# Redesigning a minibinder against troponin C

The binder covers a largely hydrophobic surface of troponin C from Lophotrochozoa, lined with leucine, methionine and phenylalanine and bordered by acidic side chains. Outcomes here rest on computed scoring of predicted structures, so neither structures nor binding are measured.

Target sequence: MPVVISEKQFNDAHQAFKLHDKKDEGAVSNKELTNLFKSLALHVSDDKLQQWVDEMDEDATGVIRWEKFKILFERKVQEDEDERELRSAFRVLDKNNQGVIDVEDLRWILKSLGDDLNDDEIQDMINETDTDGSGTVDYEEFSALMLG

Starting binder, 76 residues: MKIFMKMARYLKKELRKIDDIEEMKKVLKKNEKKFIKFGIKKFGLKNPEDIKKLRLNVKFVFRIALVVVLDEKKNQ

Folding the sequences together gives this model.
């Protein structure tokens, strides 16, 4: 189910795109994309932006047209929403605000739900989250599992 | 790639409508079965290990969703 993007958000994105379309040709240079996203208060790392450029500008034209940028904008909005939800879930599980999830707290939560999970299933879930066997799950490990 | 987050978002929306935890668990298990079948079909999974991983991931994500909703209700 996609994130609902408001009419105002689309209008703001289209206006920003037009302001960065220096030649008024319906296209923004790849060099301007960082500034375009920044003007919308969206922060995209240089590595990710290069990844997206490689994907969208397959012919290496040096520009991105509105229809392609619209896809990237929608993707970024979706990613930020997912990040907010992951951080919120992580906070619920991070007892005492330690910056990590204690594996034994996670085990207790899974057991206390009173459902039909057997001990082997719970242990398999723990093993998938605590991949390095540290006894804690940091945000990166948690988010990797939740995103699939 | 992000199908689990979409499934979790849907489940949380349904669980927020329910006050009784035993009813929430029933809704969770019903949706769990549906989404596992959907995932097997959508990704064409035939390898038993891949199916096992899908089941574990759906089960885990759904229990986290339930915990989040219960925490929301506790803090209301």
């Amino acid at each position: 189910m996609p994130v609902v993007i408001s009419e105002k958000q689309f209008n703001d994105a289209h206006q920003a795109f037009k302001l960065h379309d220096k030649k008024d040709e319906g296209a923004v240079s790849n060099k301007e994309l960082t500034n375009l996203f920044k003007s919308l208060a969206l922060h995209v790392s240089d590595d990710k932006l290069q990844q997206w450029v490689d994907e969208m500008d397959e012919d290496a034209t040096g520009v991105i047209r509105w229809e392609k940028f619209k896809i990237l904008f929608e993707r970024k909005v979706q990613e930020d929403e997912d990040e907010r939800e992951l951080r919120s879930a992580f906070r619920v599980l991070d007892k005492n605000n330690q910056g990590v999830i204690d594996v034994e707290d996670l085990r207790w939560i899974l057991k206390s739900l009173g459902d039909d999970l057997n001990d082997d299933e719970i242990q398999d879930m723990i093993n998938e989250t605590d991949t390095d066997g540290s006894g804690t799950v940091d945000y990166e490990e948690f988010s990797a599992l939740m995103l699939g | 790639m992000k199908i689990f987050m979409k499934m979790a978002r849907y489940l949380k929306k349904e669980l927020r409508k329910i006050d009784d935890i035993e009813e929430m668990k029933k809704v969770l298990k019903k949706n769990e079965k549906k989404f596992i079948k959907f995932g097997i079909k959508k990704f064409g999974l035939k390898n038993p290990e891949d199916i096992k991983k899908l089941r574990l991931n759906v089960k885990f994500v759904f229990r986290i969703a339930l915990v989040v909703v219960l925490d929301e209700k506790k803090n209301q």

The binder's first helix lies against the target's Asp82, Glu85 and C-terminal residues, while its third runs across the target's Leu93, Leu113, Met125, Phe142 and Met146. Each mutant is built on, and compared with, the best design so far, called the working design. Replacements always refer to the binder.

## 1. Arg9His + Phe60Val

The complex with this mutant is predicted to bind less tightly than the starting design. Arg9 forms salt bridges with the target's Asp82 and Glu85, whereas histidine only rests against its Met1. Valine at 60 keeps the target's Met125 and Leu145 but loses Leu106, Thr129 and Met146. Either lost charge pairing or poorer hydrophobic filling could be responsible, and the starting design stays.

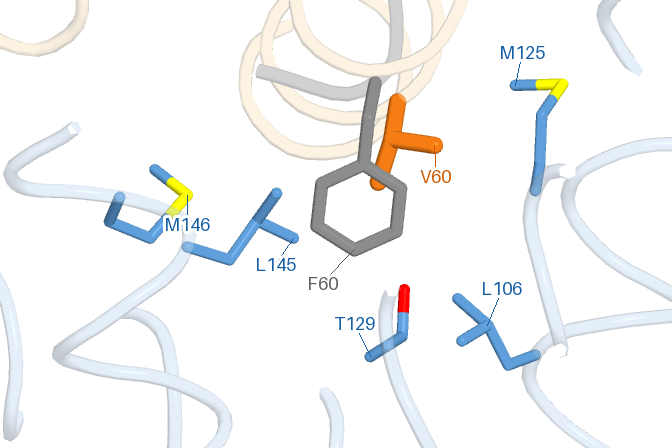
Phe60Val, with the old side chain in gray, the new one in orange, and target residues including Leu106, Met125 and Met146 in blue. The close-ups each come from a single predicted structure, whose polar contacts are dashed; a bond that most other predictions lack is treated as absent in the text.

## 2. Ala8Tyr + Arg9Tyr

Let's talk about Ala8Tyr + Arg9Tyr: it greatly helps predicted binding. Ala8 has no steady contact, but Tyr8 reaches the target's Met146. Tyr9 gives up arginine's salt bridges to lie against the target's Met1, Pro2, Asp82 and Glu85, with a hydrogen bond to Asp82. Tyrosine probably suits this mixed surface because it combines a broad ring with a polar tip. Both replacements enter the working design.

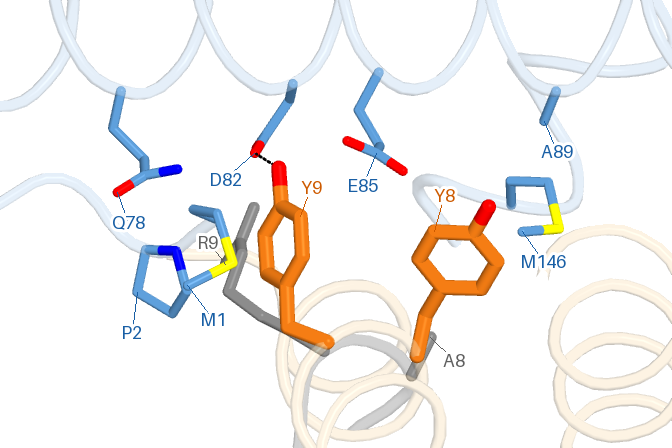
Ala8Tyr + Arg9Tyr with target residues including Met1, Pro2, Asp82, Glu85 and Met146.

## 3. Lys59Arg + Arg63Lys

The modelled interface after this swap is plausibly as stable as before. Both positions keep their salt bridges to the target's Asp116. Arg59 trades packing on the target's Leu117 and Met125 for pairing with Glu121, and Lys63 adds contact with Leu113. Either basic side chain seems to serve here, and the swap is not kept.

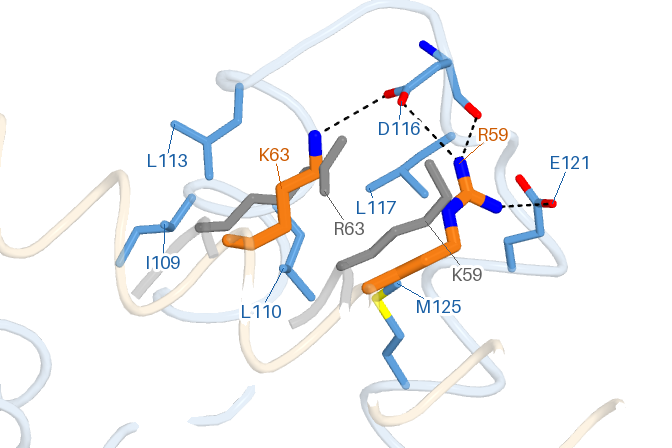
Lys59Arg + Arg63Lys with the target's Leu113, Asp116, Leu117 and Glu121.

## 4. Phe4Thr + Lys12Met

This mutant is expected to bind about as tightly as the working design. Phe4 rests on the target's Gly148, while threonine hydrogen-bonds to the backbone of Met146 and Leu147. Met12 loses lysine's salt bridge to the target's Glu85. Either the changes offset each other or neither matters much. Neither is carried forward.

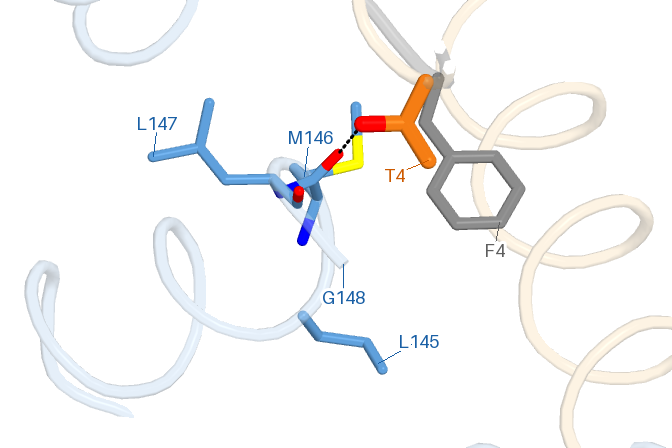
Phe4Thr beside target residues Leu145 to Gly148.

## 5. Tyr9Lys + Leu28Tyr

Next is Tyr9Lys + Leu28Tyr, which hurts predicted binding. Lysine pairs with the target's Asp82 and still touches Glu85, but loses tyrosine's contact with Met1 and Pro2. Position 28, in the second helix, goes from no steady contact to grazing the target's Asp115. A salt bridge appears to be a poor exchange for the ring's coverage, so the working design stands.

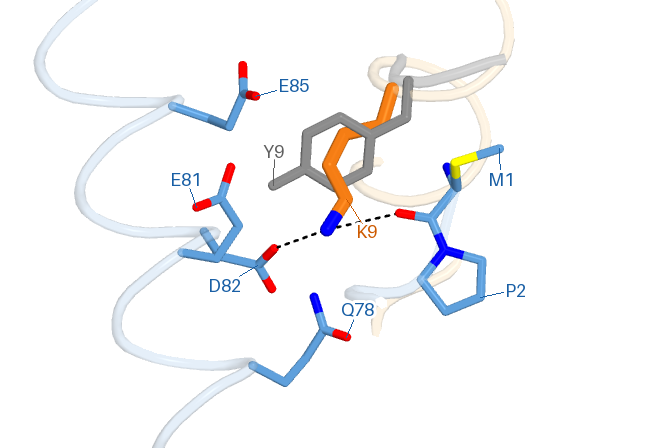
Tyr9Lys with the target's Met1, Pro2, Asp82 and Glu85.

## 6. Asn57Met + Asp71Trp

These replacements leave the computed interface about as stable as before. Met57 settles against the target's Leu145, which asparagine only brushes. Trp71 touches the target's Val92, just as aspartate does, so its extra bulk finds no new partner. Neither is kept.

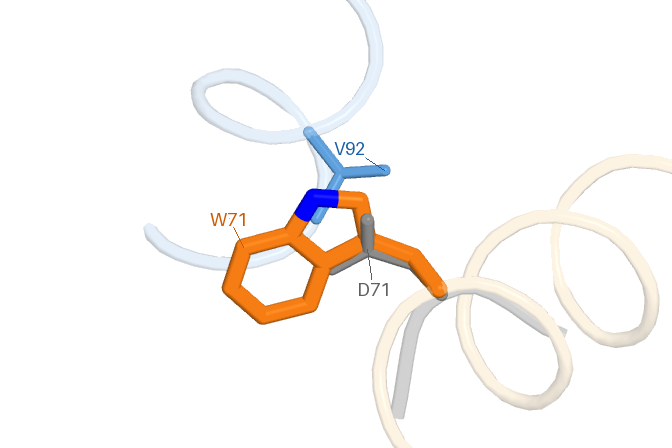
Asp71Trp beside the target's Val92.

## 7. Phe60Arg + Arg63Gln

The complex with this mutant is modelled as less tight than with the working design. Arg60 reaches the target's Glu128 and touches Met125 and Leu145, but abandons Leu106, Thr129, Phe142 and Met146. Gln63 cannot keep arginine's salt bridge to the target's Asp116. As with valine, removing the ring at 60 may leave hydrophobic surface poorly covered, though the charge lost at 63 could also matter. Both are dropped.

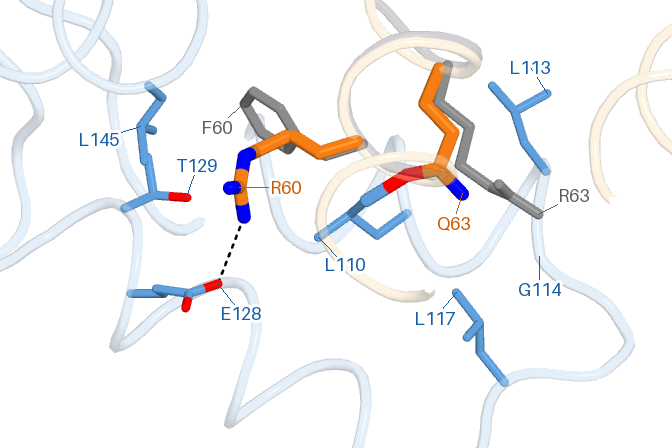
Phe60Arg + Arg63Gln with target residues including Leu110, Leu113, Glu128 and Leu145.

## 8. Met5Gln + Ile64Phe

Consider Met5Gln + Ile64Phe: it hurts predicted binding badly. Gln5 hydrogen-bonds to the target's Asp82 but loses methionine's packing on Leu86 and Leu147. Phe64 keeps isoleucine's partners on the target, Leu93, Phe142 and Met146, and adds Ala89. A polar group at 5 may waste a hydrophobic patch, or the ring at 64 may crowd its site. The pair cannot separate these explanations, and neither replacement stays.

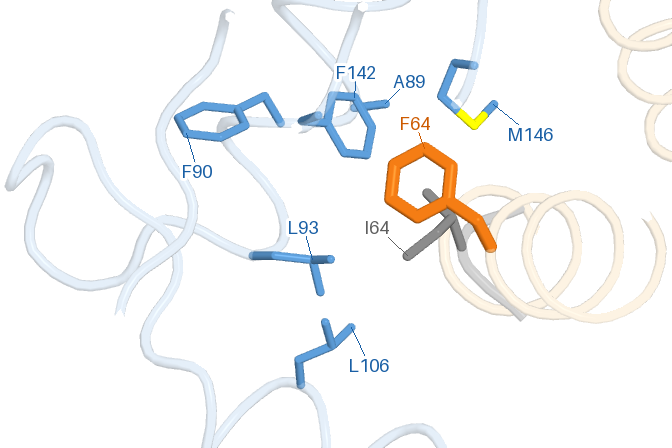
Ile64Phe among target residues including Ala89, Leu93, Phe142 and Met146.

## 9. Glu32Gln + Val61Thr

The predicted interface is plausibly as stable as before. Gln32 turns a like-charge encounter with the target's Asp116 into a hydrogen bond, and Thr61 touches the target's Met146 as valine does. The binder's Lys59 meanwhile shifts its salt bridge from Asp116 to Glu121, which may offset any benefit. The working design is unchanged.

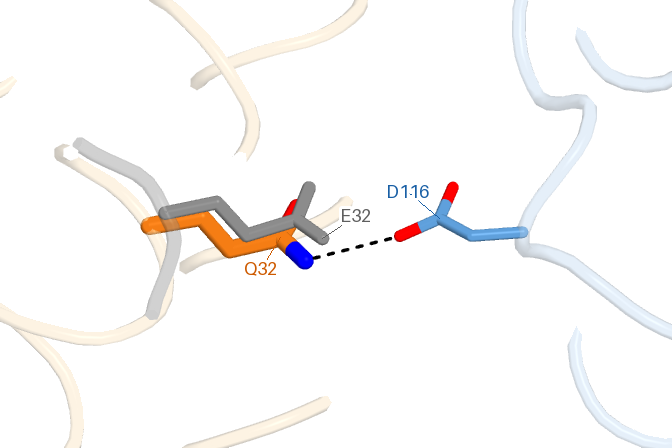
Glu32Gln beside the target's Asp116.

## 10. Tyr9Leu + Leu66Asn

This mutant is predicted to bind less tightly than the working design. Of tyrosine's partners on the target, Leu9 keeps only Glu85, and it has no hydroxyl to offer Asp82. Asn66 hardly reaches the target's Leu113, against which leucine packs. Both positions lose coverage, so either may contribute, and both replacements are discarded.

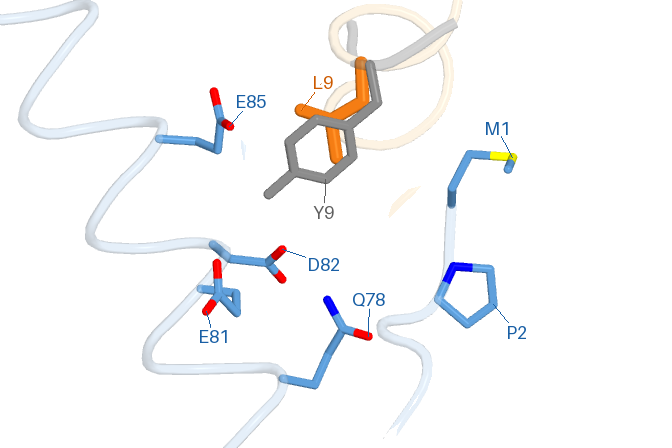
Tyr9Leu with the target's Met1, Pro2, Asp82 and Glu85.

## 11. Arg55Asn + Leu56Gly

Now for Arg55Asn + Leu56Gly, which makes no real difference to predicted binding. Asn55 loses arginine's salt bridge to the target's Glu121, and Gly56 gives up most of leucine's contact with Asp124 and Met125. These contacts near the start of the third helix seem dispensable, although the mutant is not adopted.

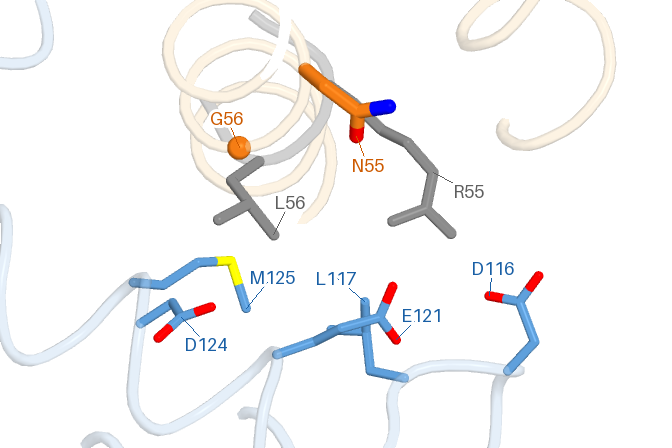
Arg55Asn + Leu56Gly with the target's Glu121, Asp124 and Met125.

## 12. Tyr9Arg + Val68Leu

The modelled interface after this pair is plausibly less stable. Arg9 regains salt bridges to the target's Asp82 and Glu85 and touches Met1, but loses Pro2. Leu68 adds the target's Val92 to valine's contact with Ala89. Since Tyr8 is still present, this suggests that Tyr9 contributes in its own right, unless leucine fits poorly at 68. The working design stays.

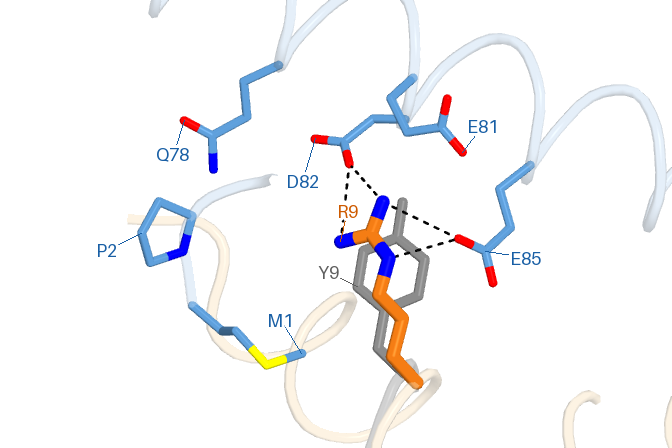
Tyr9Arg with the target's Met1, Pro2, Asp82 and Glu85.

## 13. Tyr9Ser + Asp71Leu

The complex with this mutant is expected to be much weaker than with the working design. Ser9 hydrogen-bonds to the target's Glu85 and the backbone of Met1, but loses Pro2 and Asp82. Leu71 simply keeps the contact with the target's Val92. Position 71 accepted tryptophan earlier, so the likelier problem is that a hydroxyl without a ring covers too little at 9. Neither is kept.

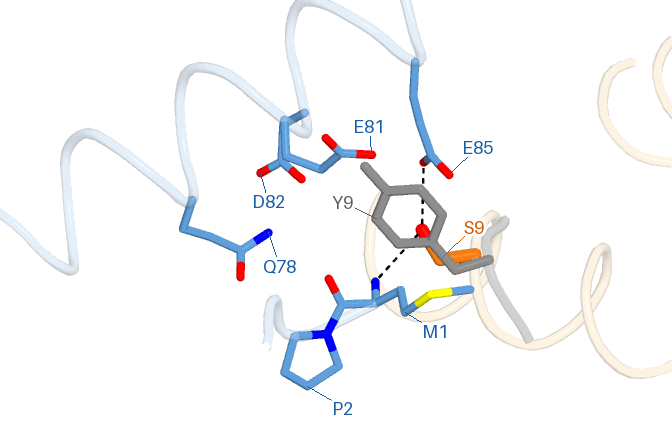
Tyr9Ser with the target's Met1, Pro2, Asp82 and Glu85.

## 14. Tyr8Ala + Ile64Val

Take Tyr8Ala + Ile64Val: it hurts predicted binding. Ala8 loses the target's Met146, and the binder's neighbouring Tyr9 also lets go of Asp82 and Glu85. Val64 keeps isoleucine's contacts with the target's Leu93, Phe142 and Met146. This points toward position 8, whose ring may both pack on the target and help position Tyr9. The pair is not carried forward.

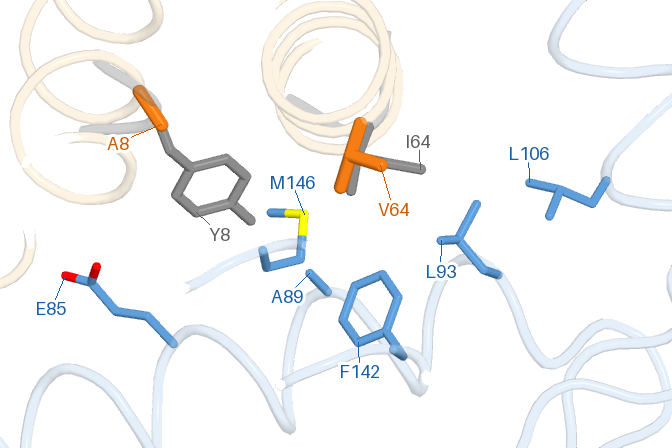
Tyr8Ala + Ile64Val with target residues including Glu85, Leu93, Phe142 and Met146.

## 15. Phe4His + Lys12His

The computed interface is plausibly as stable as before. His4 keeps the target's Gly148, adds Met146 and hydrogen-bonds to the backbone of Leu145. His12 only skims the target's Glu85, losing lysine's salt bridge. With a second pair tolerated, these positions look permissive. The working design remains.

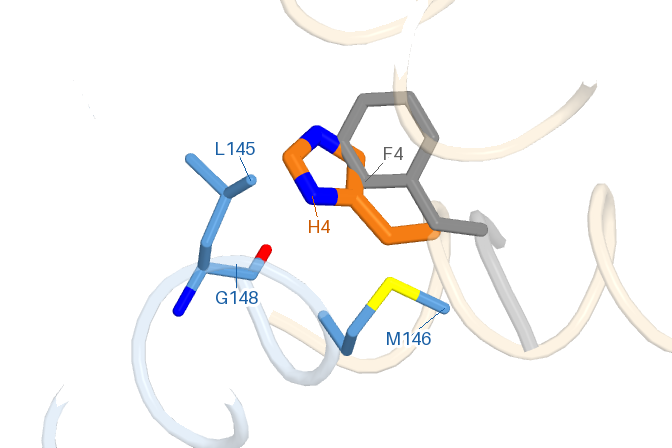
Phe4His with the target's Leu145, Met146 and Gly148.

## 16. Leu28Met + Lys53Met

This mutant is modelled to bind about as tightly as the working design. Met28 just brushes the target's Leu113, where leucine has no steady contact. Met53 lies against the target's Glu128, which lysine hardly reaches. A nonpolar chain probably gains little beside a carboxylate, and neither replacement is retained.

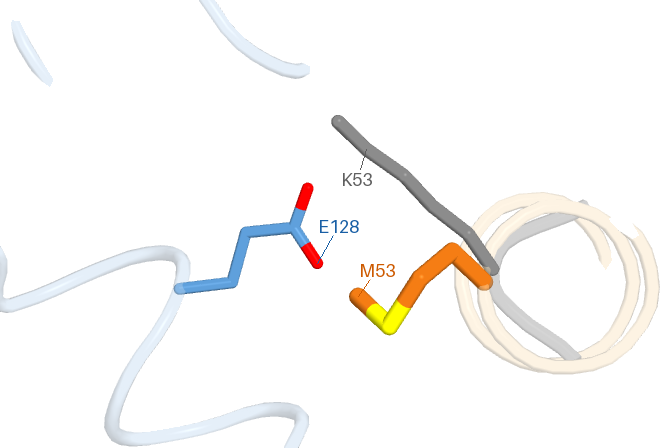
Lys53Met beside the target's Glu128.

## 17. Lys52Ile + Val61Leu

Let's look at Lys52Ile + Val61Leu, which leaves predicted binding essentially unchanged. Ile52 loses the salt bridge to the target's Asp124, and Leu61 packs on the target's Met146 as valine does. This peripheral charge pair appears to matter little. The working design again stays.

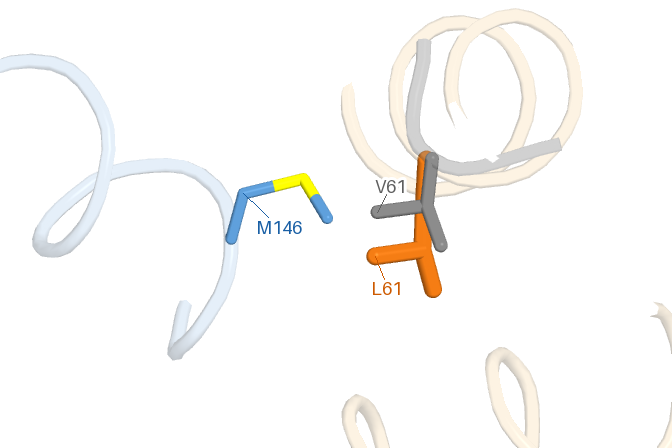
Val61Leu beside the target's Met146.

## 18. Lys2Asn + Ile64Val

The predicted interface after this pair is plausibly more stable. In the binder's N-terminal loop, Asn2 keeps lysine's contact with the target's Leu147 and adds a hydrogen bond to its backbone. Val64 holds the target's Phe142 and Met146 but loses Leu93. Elsewhere, the binder's Lys25 gains hydrogen bonds to the backbone of the target's Leu113 and Gly114. Val64 also appeared in a weaker mutant, so Asn2 is a tempting explanation, but neither replacement is tested alone. Both are carried forward.

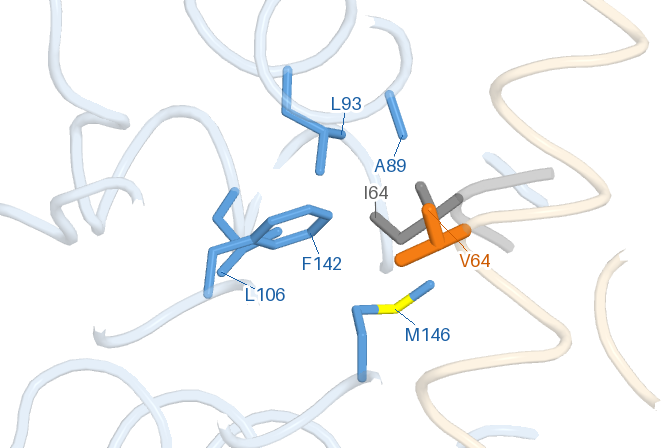
Ile64Val among target residues including Leu93, Phe142 and Met146.

## The resulting design

The best design overall is mutant 18, which carries Lys2Asn + Ala8Tyr + Arg9Tyr + Ile64Val. It is predicted to bind far better than the start, and its interface is modelled with confidence.

Final sequence: MNIFMKMYYYLKKELRKIDDIEEMKKVLKKNEKKFIKFGIKKFGLKNPEDIKKLRLNVKFVFRVALVVVLDEKKNQ

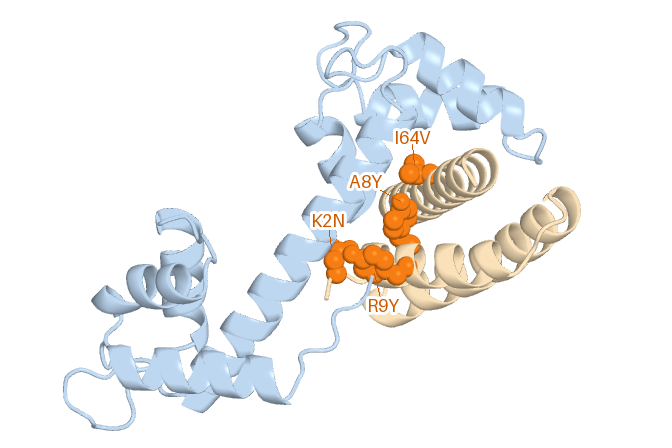
The whole final complex, with the target pale blue, the binder pale orange, and side chains that differ from the start as orange spheres.

## What this target wants from a binder

On the first helix, the predictions favor tyrosines at binder positions 8 and 9. Tyr8 covers the target's Met146, while Tyr9 spans its Met1, Pro2, Asp82 and Glu85, offering both packing and hydrogen bonding. Nearby, the favored design keeps hydrophobic Met5 against the target's Leu86 and Leu147, with Asn2 bonding to the Leu147 backbone.

On the third helix, they favor aromatic Phe60 and a modest branched side chain at 64, over the target's Phe142 and Met146. Leu66 covers the target's Leu113, and basic residues at 59 and 63 meet the acidic border around Asp116 and Glu121. Binder positions 4, 12, 52, 53, 55, 56, 57 and 61 look tolerant.

The predictions argue against shrinking Tyr8, putting a charged, aliphatic or small residue at 9, removing the ring at 60, or combining a polar residue at 5 with a bulky one at 64. Because every replacement comes paired with another, these preferences are inferences. Overall, covering the target's hydrophobic patches with well-sized side chains appears to matter more than collecting salt bridges at the edge.